# Mutating a nanobody against muconolactone Delta-isomerase

The target is muconolactone Delta-isomerase from Pseudomonadota.

Target sequence: MLFMVKIVVRLPGDWPKEKLEQINKSETARSMQFVKEGKLKRIFRIVGQRANFSIWEVNSPEELHATLTSLPLHPYMDVSVFPIMKHTTTEAWEAAHGAMPPFQ

Starting nanobody, numbered sequentially along the chain: QVQLVESGGALVQPGGSLRLSCAASGFTSSIHEMRWYRQAPGKEREWVAGIIIIGSITSYEDSVEGRFTISRDDARNTVYLQMNSLKPEDTAVYYCAAETLYGGKPSNTYWGQGTQVTVSS

Backbone model:
Amino acid sequence: MLFMVKIVVRLPGDWPKEKLEQINKSETARSMQFVKEGKLKRIFRIVGQRANFSIWEVNSPEELHATLTSLPLHPYMDVSVFPIMKHTTTEAWEAAHGAMPPFQ
Amino acid sequence: QVQLVESGGALVQPGGSLRLSCAASGFTSSIHEMRWYRQAPGKEREWVAGIIIIGSITSYEDSVEGRFTISRDDARNTVYLQMNSLKPEDTAVYYCAAETLYGGKPSNTYWGQGTQVTVSS
Repeated sequence: MLFMVKIVVRLPGDWPKEKLEQINKSETARSMQFVKEGKLKRIFRIVGQRANFSIWEVNSPEELHATLTSLPLHPYMDVSVFPIMKHTTTEAWEAAHGAMPPFQ
Repeated sequence: QVQLVESGGALVQPGGSLRLSCAASGFTSSIHEMRWYRQAPGKEREWVAGIIIIGSITSYEDSVEGRFTISRDDARNTVYLQMNSLKPEDTAVYYCAAETLYGGKPSNTYWGQGTQVTVSS
């Protein structure tokens, strides 16, 4: 099942620099692990914000919930989830041309 | 009801070691993070180390990294600060703090009474 997720992170302003560094390393490493597991398909920075849109492929809404709530920063996240599916335009392109063009 | 109790503060020689403990009791809300702070005479309280419970993410202030280790015993709801290679500048009252969640969001920070660490020959 495919989901589009929007995450906005709001951290307290008084976190020490050393704590922010460890958190950023941990979140990056965890995100990379989800990519390796095939769960996190794409992730995009929302320009100018500590926020992202991401595409997840998991077996159920329950699995997505468990995955997102397992993130160390989940208490500081505003999360929006949208179930999505392949669009008929994508199906038609792939039938005619193969894979969708990569982003430039 | 809610209590954080620090223990293990003592007088030690430079180069010595101590282990501080912080026992949490009476909490009905989930603890999200536990932190150690210290306050030397005439100085502001400063953050020393922290552990975010989910993922066991540890972090340290630069002057203690490599010498101090924060750890947690889930079974006892207790956090430790192992302090090695102690220096006179580590002399302070050490405080434990716990941050809780309400409705999945950070809510309150609770403080212990502190434990005195003195590093002196």

All structures and outcomes here are computed predictions, not measurements, and real binding may differ.

## Mutant 1: K105->W

Binder K105, in CDR3, forms a salt bridge with target D78 and a hydrogen bond to the backbone of target M77. With tryptophan here, predicted affinity is lower, so the starting nanobody remains the working design. The ring only grazes target P75 and M77. Contacts also shift elsewhere, but losing lysine's two polar interactions is the likely cost.

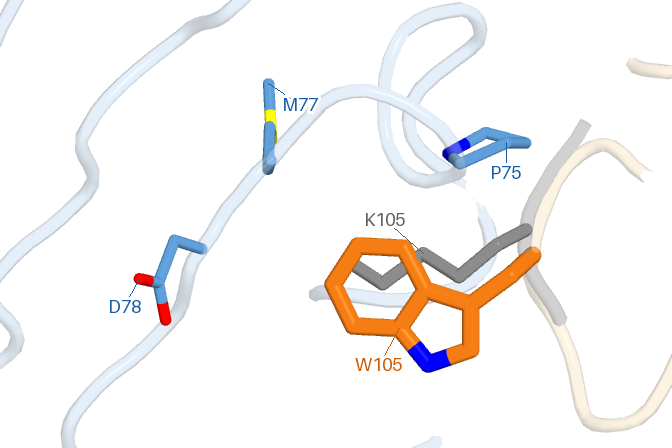
K105->W near target P75, M77 and D78, with the old side chain gray, the new one orange and target residues blue. The close-ups each come from a single predicted structure, whose polar contacts are dashed; the discussion ignores those that don't recur across predictions.

## Mutant 2: E99->R and L101->D

In CDR3, E99 hydrogen-bonds to target Y76, and L101 rests against target P75. Predicted affinity is much lower after these mutations, and the binder cannot be placed reliably. Either reversing a charge or putting a carboxylate against proline's nonpolar ring could be responsible.

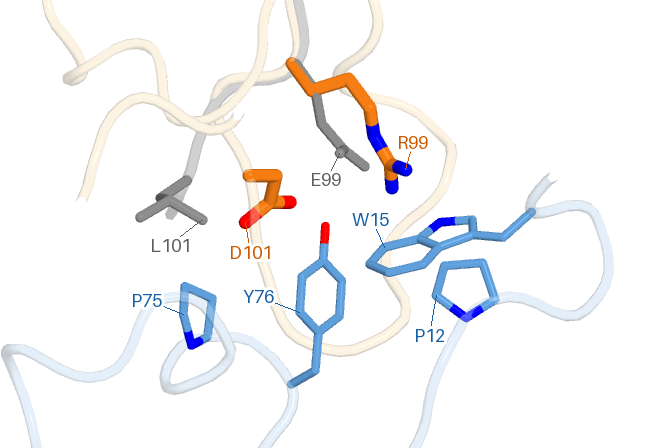
E99->R and L101->D, laid onto the earlier design's pose, near target P12, W15, P75 and Y76.

## Mutant 3: E33->D and I54->W

E33 in CDR1 makes a salt bridge with target K19, while I54 in CDR2 touches target P72. This pair gives much lower predicted affinity and no dependable pose. The shorter acid may fall short of the lysine, or tryptophan may crowd the proline; the effects cannot be separated.

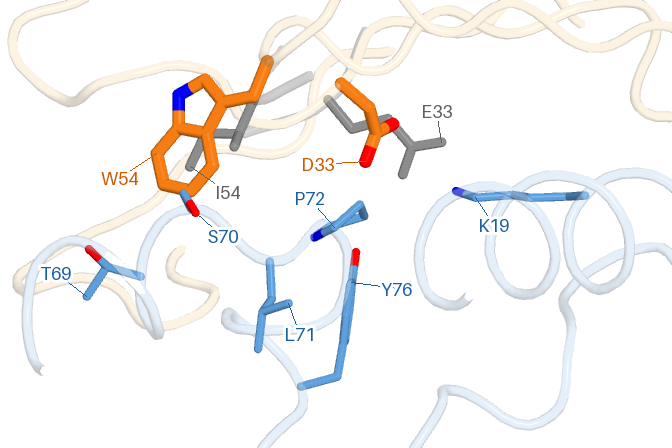
E33->D and I54->W among target K19, S70, P72 and Y76.

## Mutant 4: E33->D and S59->V

The same shortening of the acid facing target K19 now accompanies a mutation at CDR2's S59, which touches target K19 and Q22. Again, predicted affinity is much lower and the placement is uncertain. Suspicion falls on the shared E33->D, although it is never tested alone.

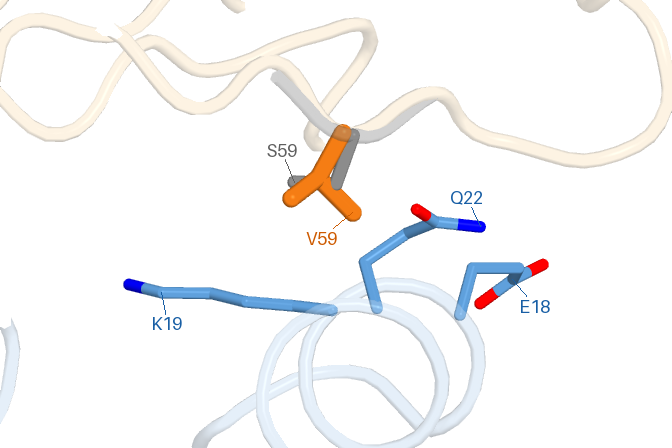
S59->V, laid onto the earlier design's pose, near target E18, K19 and Q22.

## Mutant 5: S59->W

The binder's small serine beside target K19 and Q22 becomes tryptophan. Predicted affinity is higher, and this mutant becomes the working design.

W59 keeps both neighbours and also reaches target P16. Framework W47 trades its contacts with target E18 and K19 for packing and a backbone hydrogen bond at target D14. The broad ring probably helps by covering proline and the nonpolar stem of lysine, more surface than serine can span.

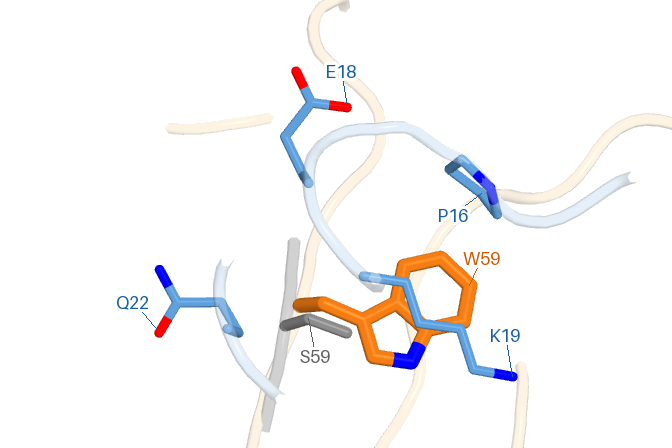
S59->W beside target P16, E18, K19 and Q22.

## Mutant 6: W59->E and K105->H

Binder W59 covers target P16, K19 and Q22, and binder K105 bonds to target M77 and D78. Replacing both leaves predicted affinity much lower, with no trustworthy pose. Glutamate lacks the ring's surface, and histidine lacks lysine's reach and usually its charge, so both could contribute.

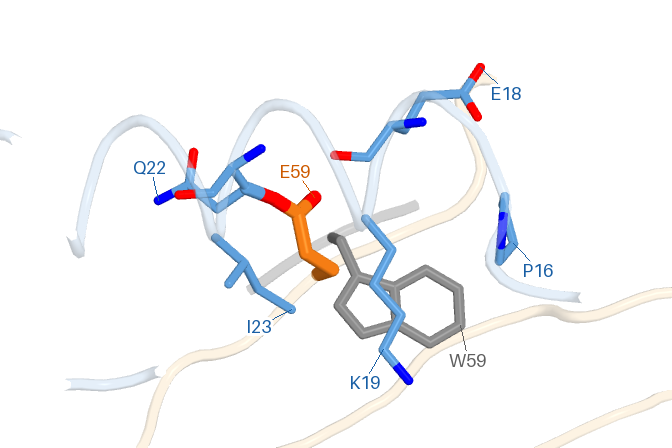
W59->E near target P16, E18, K19, Q22 and I23.

## Mutant 7: W59->M and L101->Y

Methionine replaces the binder's ring over target P16, K19 and Q22, and tyrosine replaces its leucine against target P75. The result is much lower predicted affinity. M59 touches target K19, Q22 and I23 but misses P16, Y101 finds no stable partner, and binder H32 loses its hold on target Y76. Both contact patches appear disturbed.

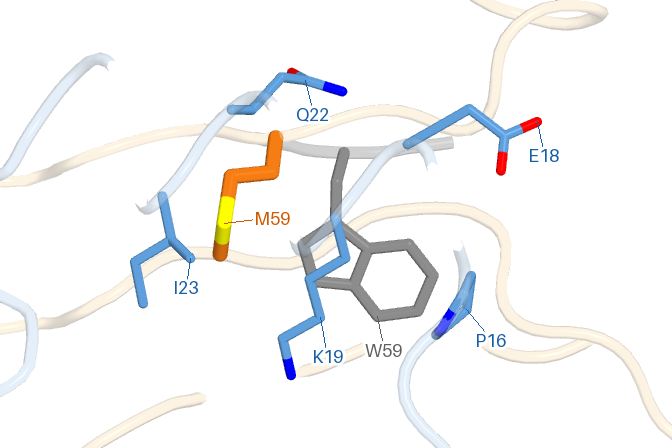
W59->M alongside target P16, E18, K19, Q22 and I23.

## Mutant 8: W59->E

Here only the binder's tryptophan on target P16, K19 and Q22 changes. Predicted affinity is much lower and the pose is unresolved, so this mutation does harm without K105->H. Although target K19 might seem to invite an acid, lost packing and repulsion from nearby target E18 plausibly outweigh any attraction.

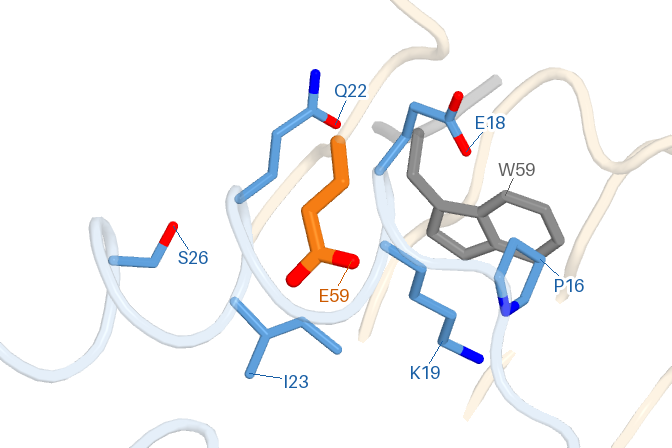
W59->E with target P16, E18, K19, Q22, I23 and S26.

## Mutant 9: I57->L

I57 in CDR2 nestles among target Q22, I23, S26 and P72. Its isomer leucine gives lower predicted affinity. L57 keeps three of those neighbours but loses target Q22, while binder I54 picks up target S70. With size and hydrophobicity nearly unchanged, the position of the side chain's branch probably matters.

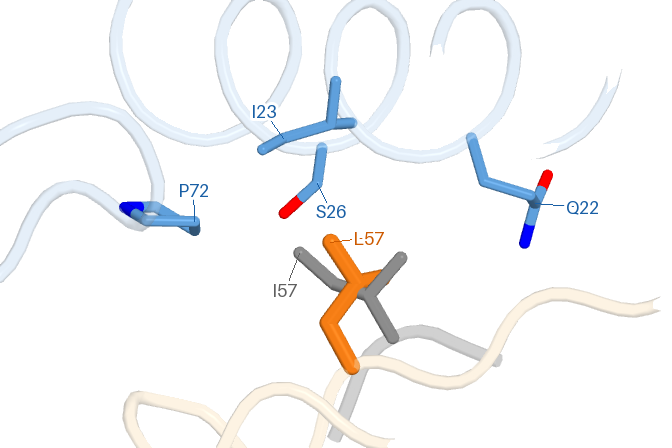
I57->L among target Q22, I23, S26 and P72.

## Mutant 10: G104->R and P106->A

In CDR3, G104 brushes target H74 and P75, and P106 lies against target P75 and Y76. Predicted affinity comes out lower. R104 scarcely reaches target P75, A106 has no lasting contact, and binder K105 loses its hydrogen bond to target M77. Beyond the lost packing, replacing glycine and proline may reshape the loop.

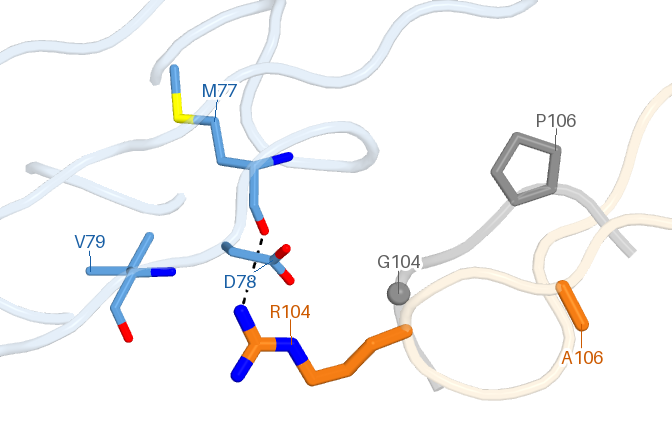
G104->R and P106->A near target M77, D78 and V79, with the old binder laid onto the new pose.

## Mutant 11: H32->F

H32 in CDR1 sits against target P75 and Y76 and hydrogen-bonds to the latter. With phenylalanine, predicted affinity is much lower, and no reliable arrangement emerges. The new ring cannot form that hydrogen bond, which suggests this position needs a polar group as well as a flat surface.

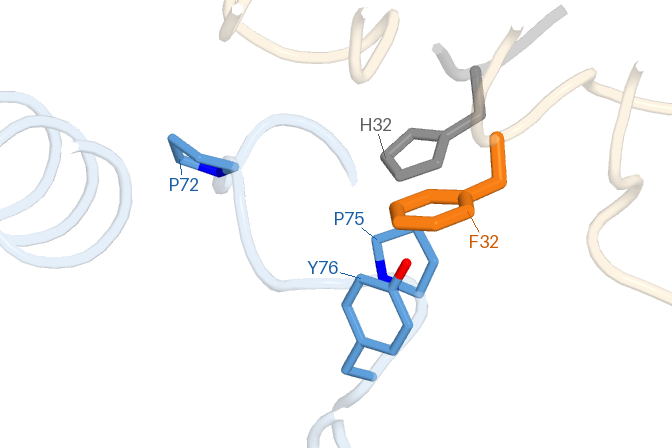
H32->F beside target P72, P75 and Y76.

## Mutant 12: H32->Y and I57->V

Tyrosine replaces the binder's histidine at target P75 and Y76, and valine replaces its isoleucine at target Q22, I23, S26 and P72. Together they give higher predicted affinity, and both join W59 in the working design.

Y32 preserves the ring's packing and hydrogen-bonds to the backbone of target P72 instead of to Y76. V57 loses target I23 but, unlike leucine, keeps Q22. Binder I54 also gains target P75. Tyrosine's hydroxyl may supply what phenylalanine lacks, and valine retains isoleucine's branch near the backbone, but neither mutation can be credited alone.

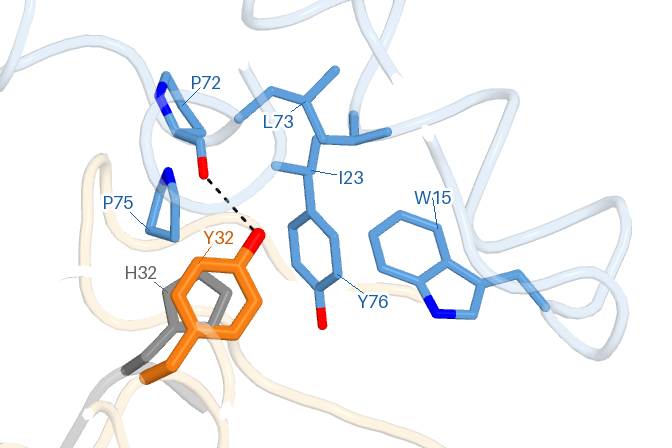
H32->Y near target P72, L73, P75 and Y76.

## Mutant 13: T58->I and E99->Q

T58 in CDR2 only skims target Q22, while binder E99 hydrogen-bonds to target Y76. Predicted affinity is higher, and the working design takes both mutations.

I58 remains peripheral, and Q99 now merely brushes target Y76, so their own contacts do not explain the gain. Elsewhere, binder V57 reaches target I23 and framework D62 forms a salt bridge with target K17. A small repositioning, or the removal of a charge from the interface, may be responsible.

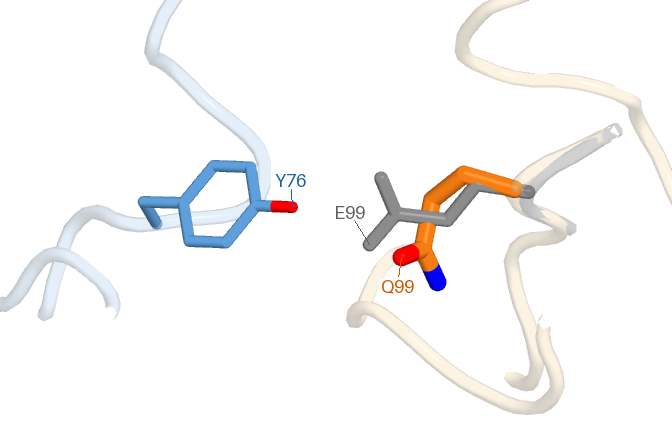
E99->Q next to target Y76.

## Mutant 14: R35->T and G104->F

Binder R35 lies near the similarly charged target K19, and binder G104 hardly meets target P75. This mutant has lower predicted affinity. T35 makes no steady contact, F104 settles against target H65, T69 and H74, and binder W47 loses its packing with target D14. Less repulsion and added packing both look helpful, so the contacts explain this outcome poorly.

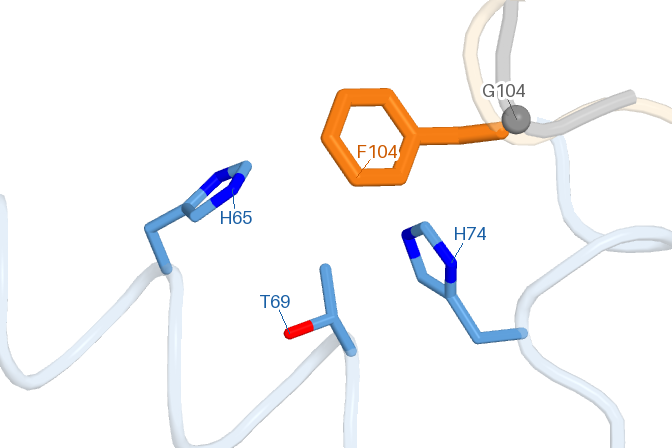
G104->F with target H65, T69 and H74.

## Mutant 15: I52->Y and I54->W

In CDR2, I52 touches target I23, and I54 spans target S70, P72 and P75. Enlarging both makes predicted affinity lower. Y52 keeps its neighbour and adds a hydrogen bond to target K19, but W54 retains only target P72, which binder V57 no longer touches. The rings probably fit this surface less closely than the compact isoleucines.

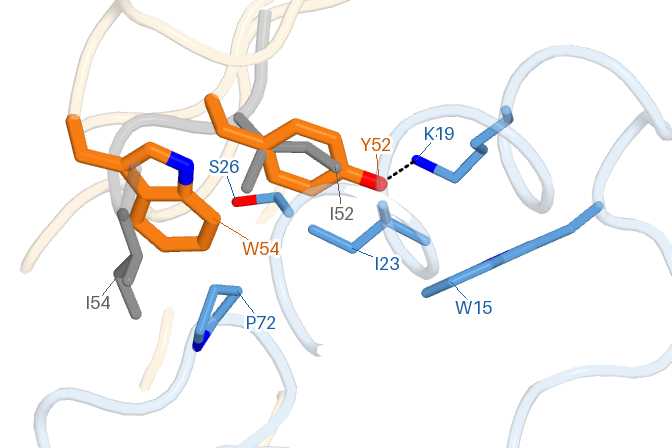
I52->Y and I54->W near target W15, K19, I23, S26 and P72, with the old binder laid onto the new pose.

## Mutant 16: R35->G and I58->V

The binder's arginine near target K19 becomes glycine, and I58, at the edge of target Q22, becomes valine. Predicted affinity is much lower, with no credible pose to inspect. Both mutants that remove R35 fare worse, hinting that it supports the binder's own structure, though each carries a second mutation.

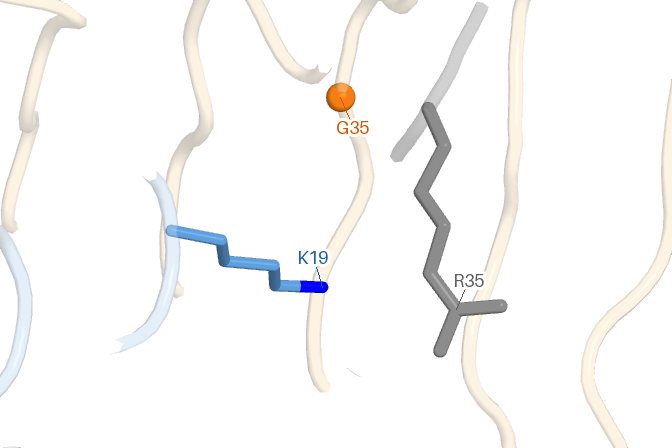
R35->G near target K19.

## What this target wants from a binder

The best design is mutant 13, carrying H32->Y, I57->V, T58->I, S59->W and E99->Q. Its predicted affinity is much higher than the starting nanobody's, and its interface is modelled with confidence.

Final sequence: QVQLVESGGALVQPGGSLRLSCAASGFTSSIYEMRWYRQAPGKEREWVAGIIIIGSVIWYEDSVEGRFTISRDDARNTVYLQMNSLKPEDTAVYYCAAQTLYGGKPSNTYWGQGTQVTVSS

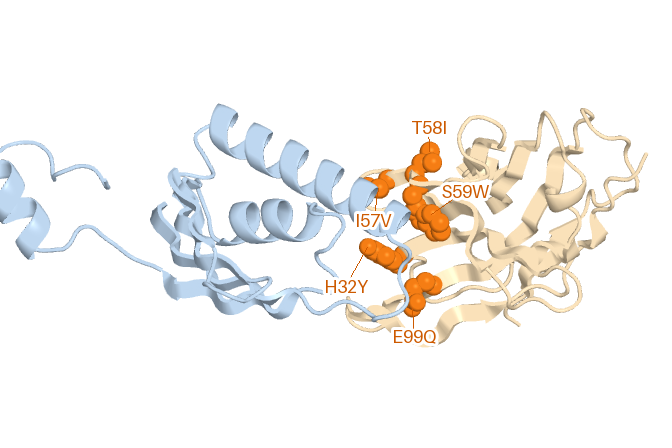
The final complex, with the target pale blue, the binder pale orange and side chains that differ from the start as orange spheres.

The predictions favor a binder that bridges two patches. Along target D14 to S26, they favor a broad aromatic ring at binder position 59, supported by framework W47 and D62, with binder E33 paired to target K19. Between the patches, compact hydrophobic residues that branch near the backbone suit binder positions 52, 54 and 57. Along target P72 to M77, the preference is for a ring that can hydrogen-bond at binder position 32, nonpolar packing from L101 and P106, and lysine at 105. Binder I58 and Q99 are favored as a pair despite little direct contact.

Single mutations argue against glutamate at binder position 59, phenylalanine at 32, leucine at 57 and tryptophan at 105. With less certainty, paired mutations argue against shortening E33, enlarging I52 and I54, or replacing R35, L101, G104 or P106.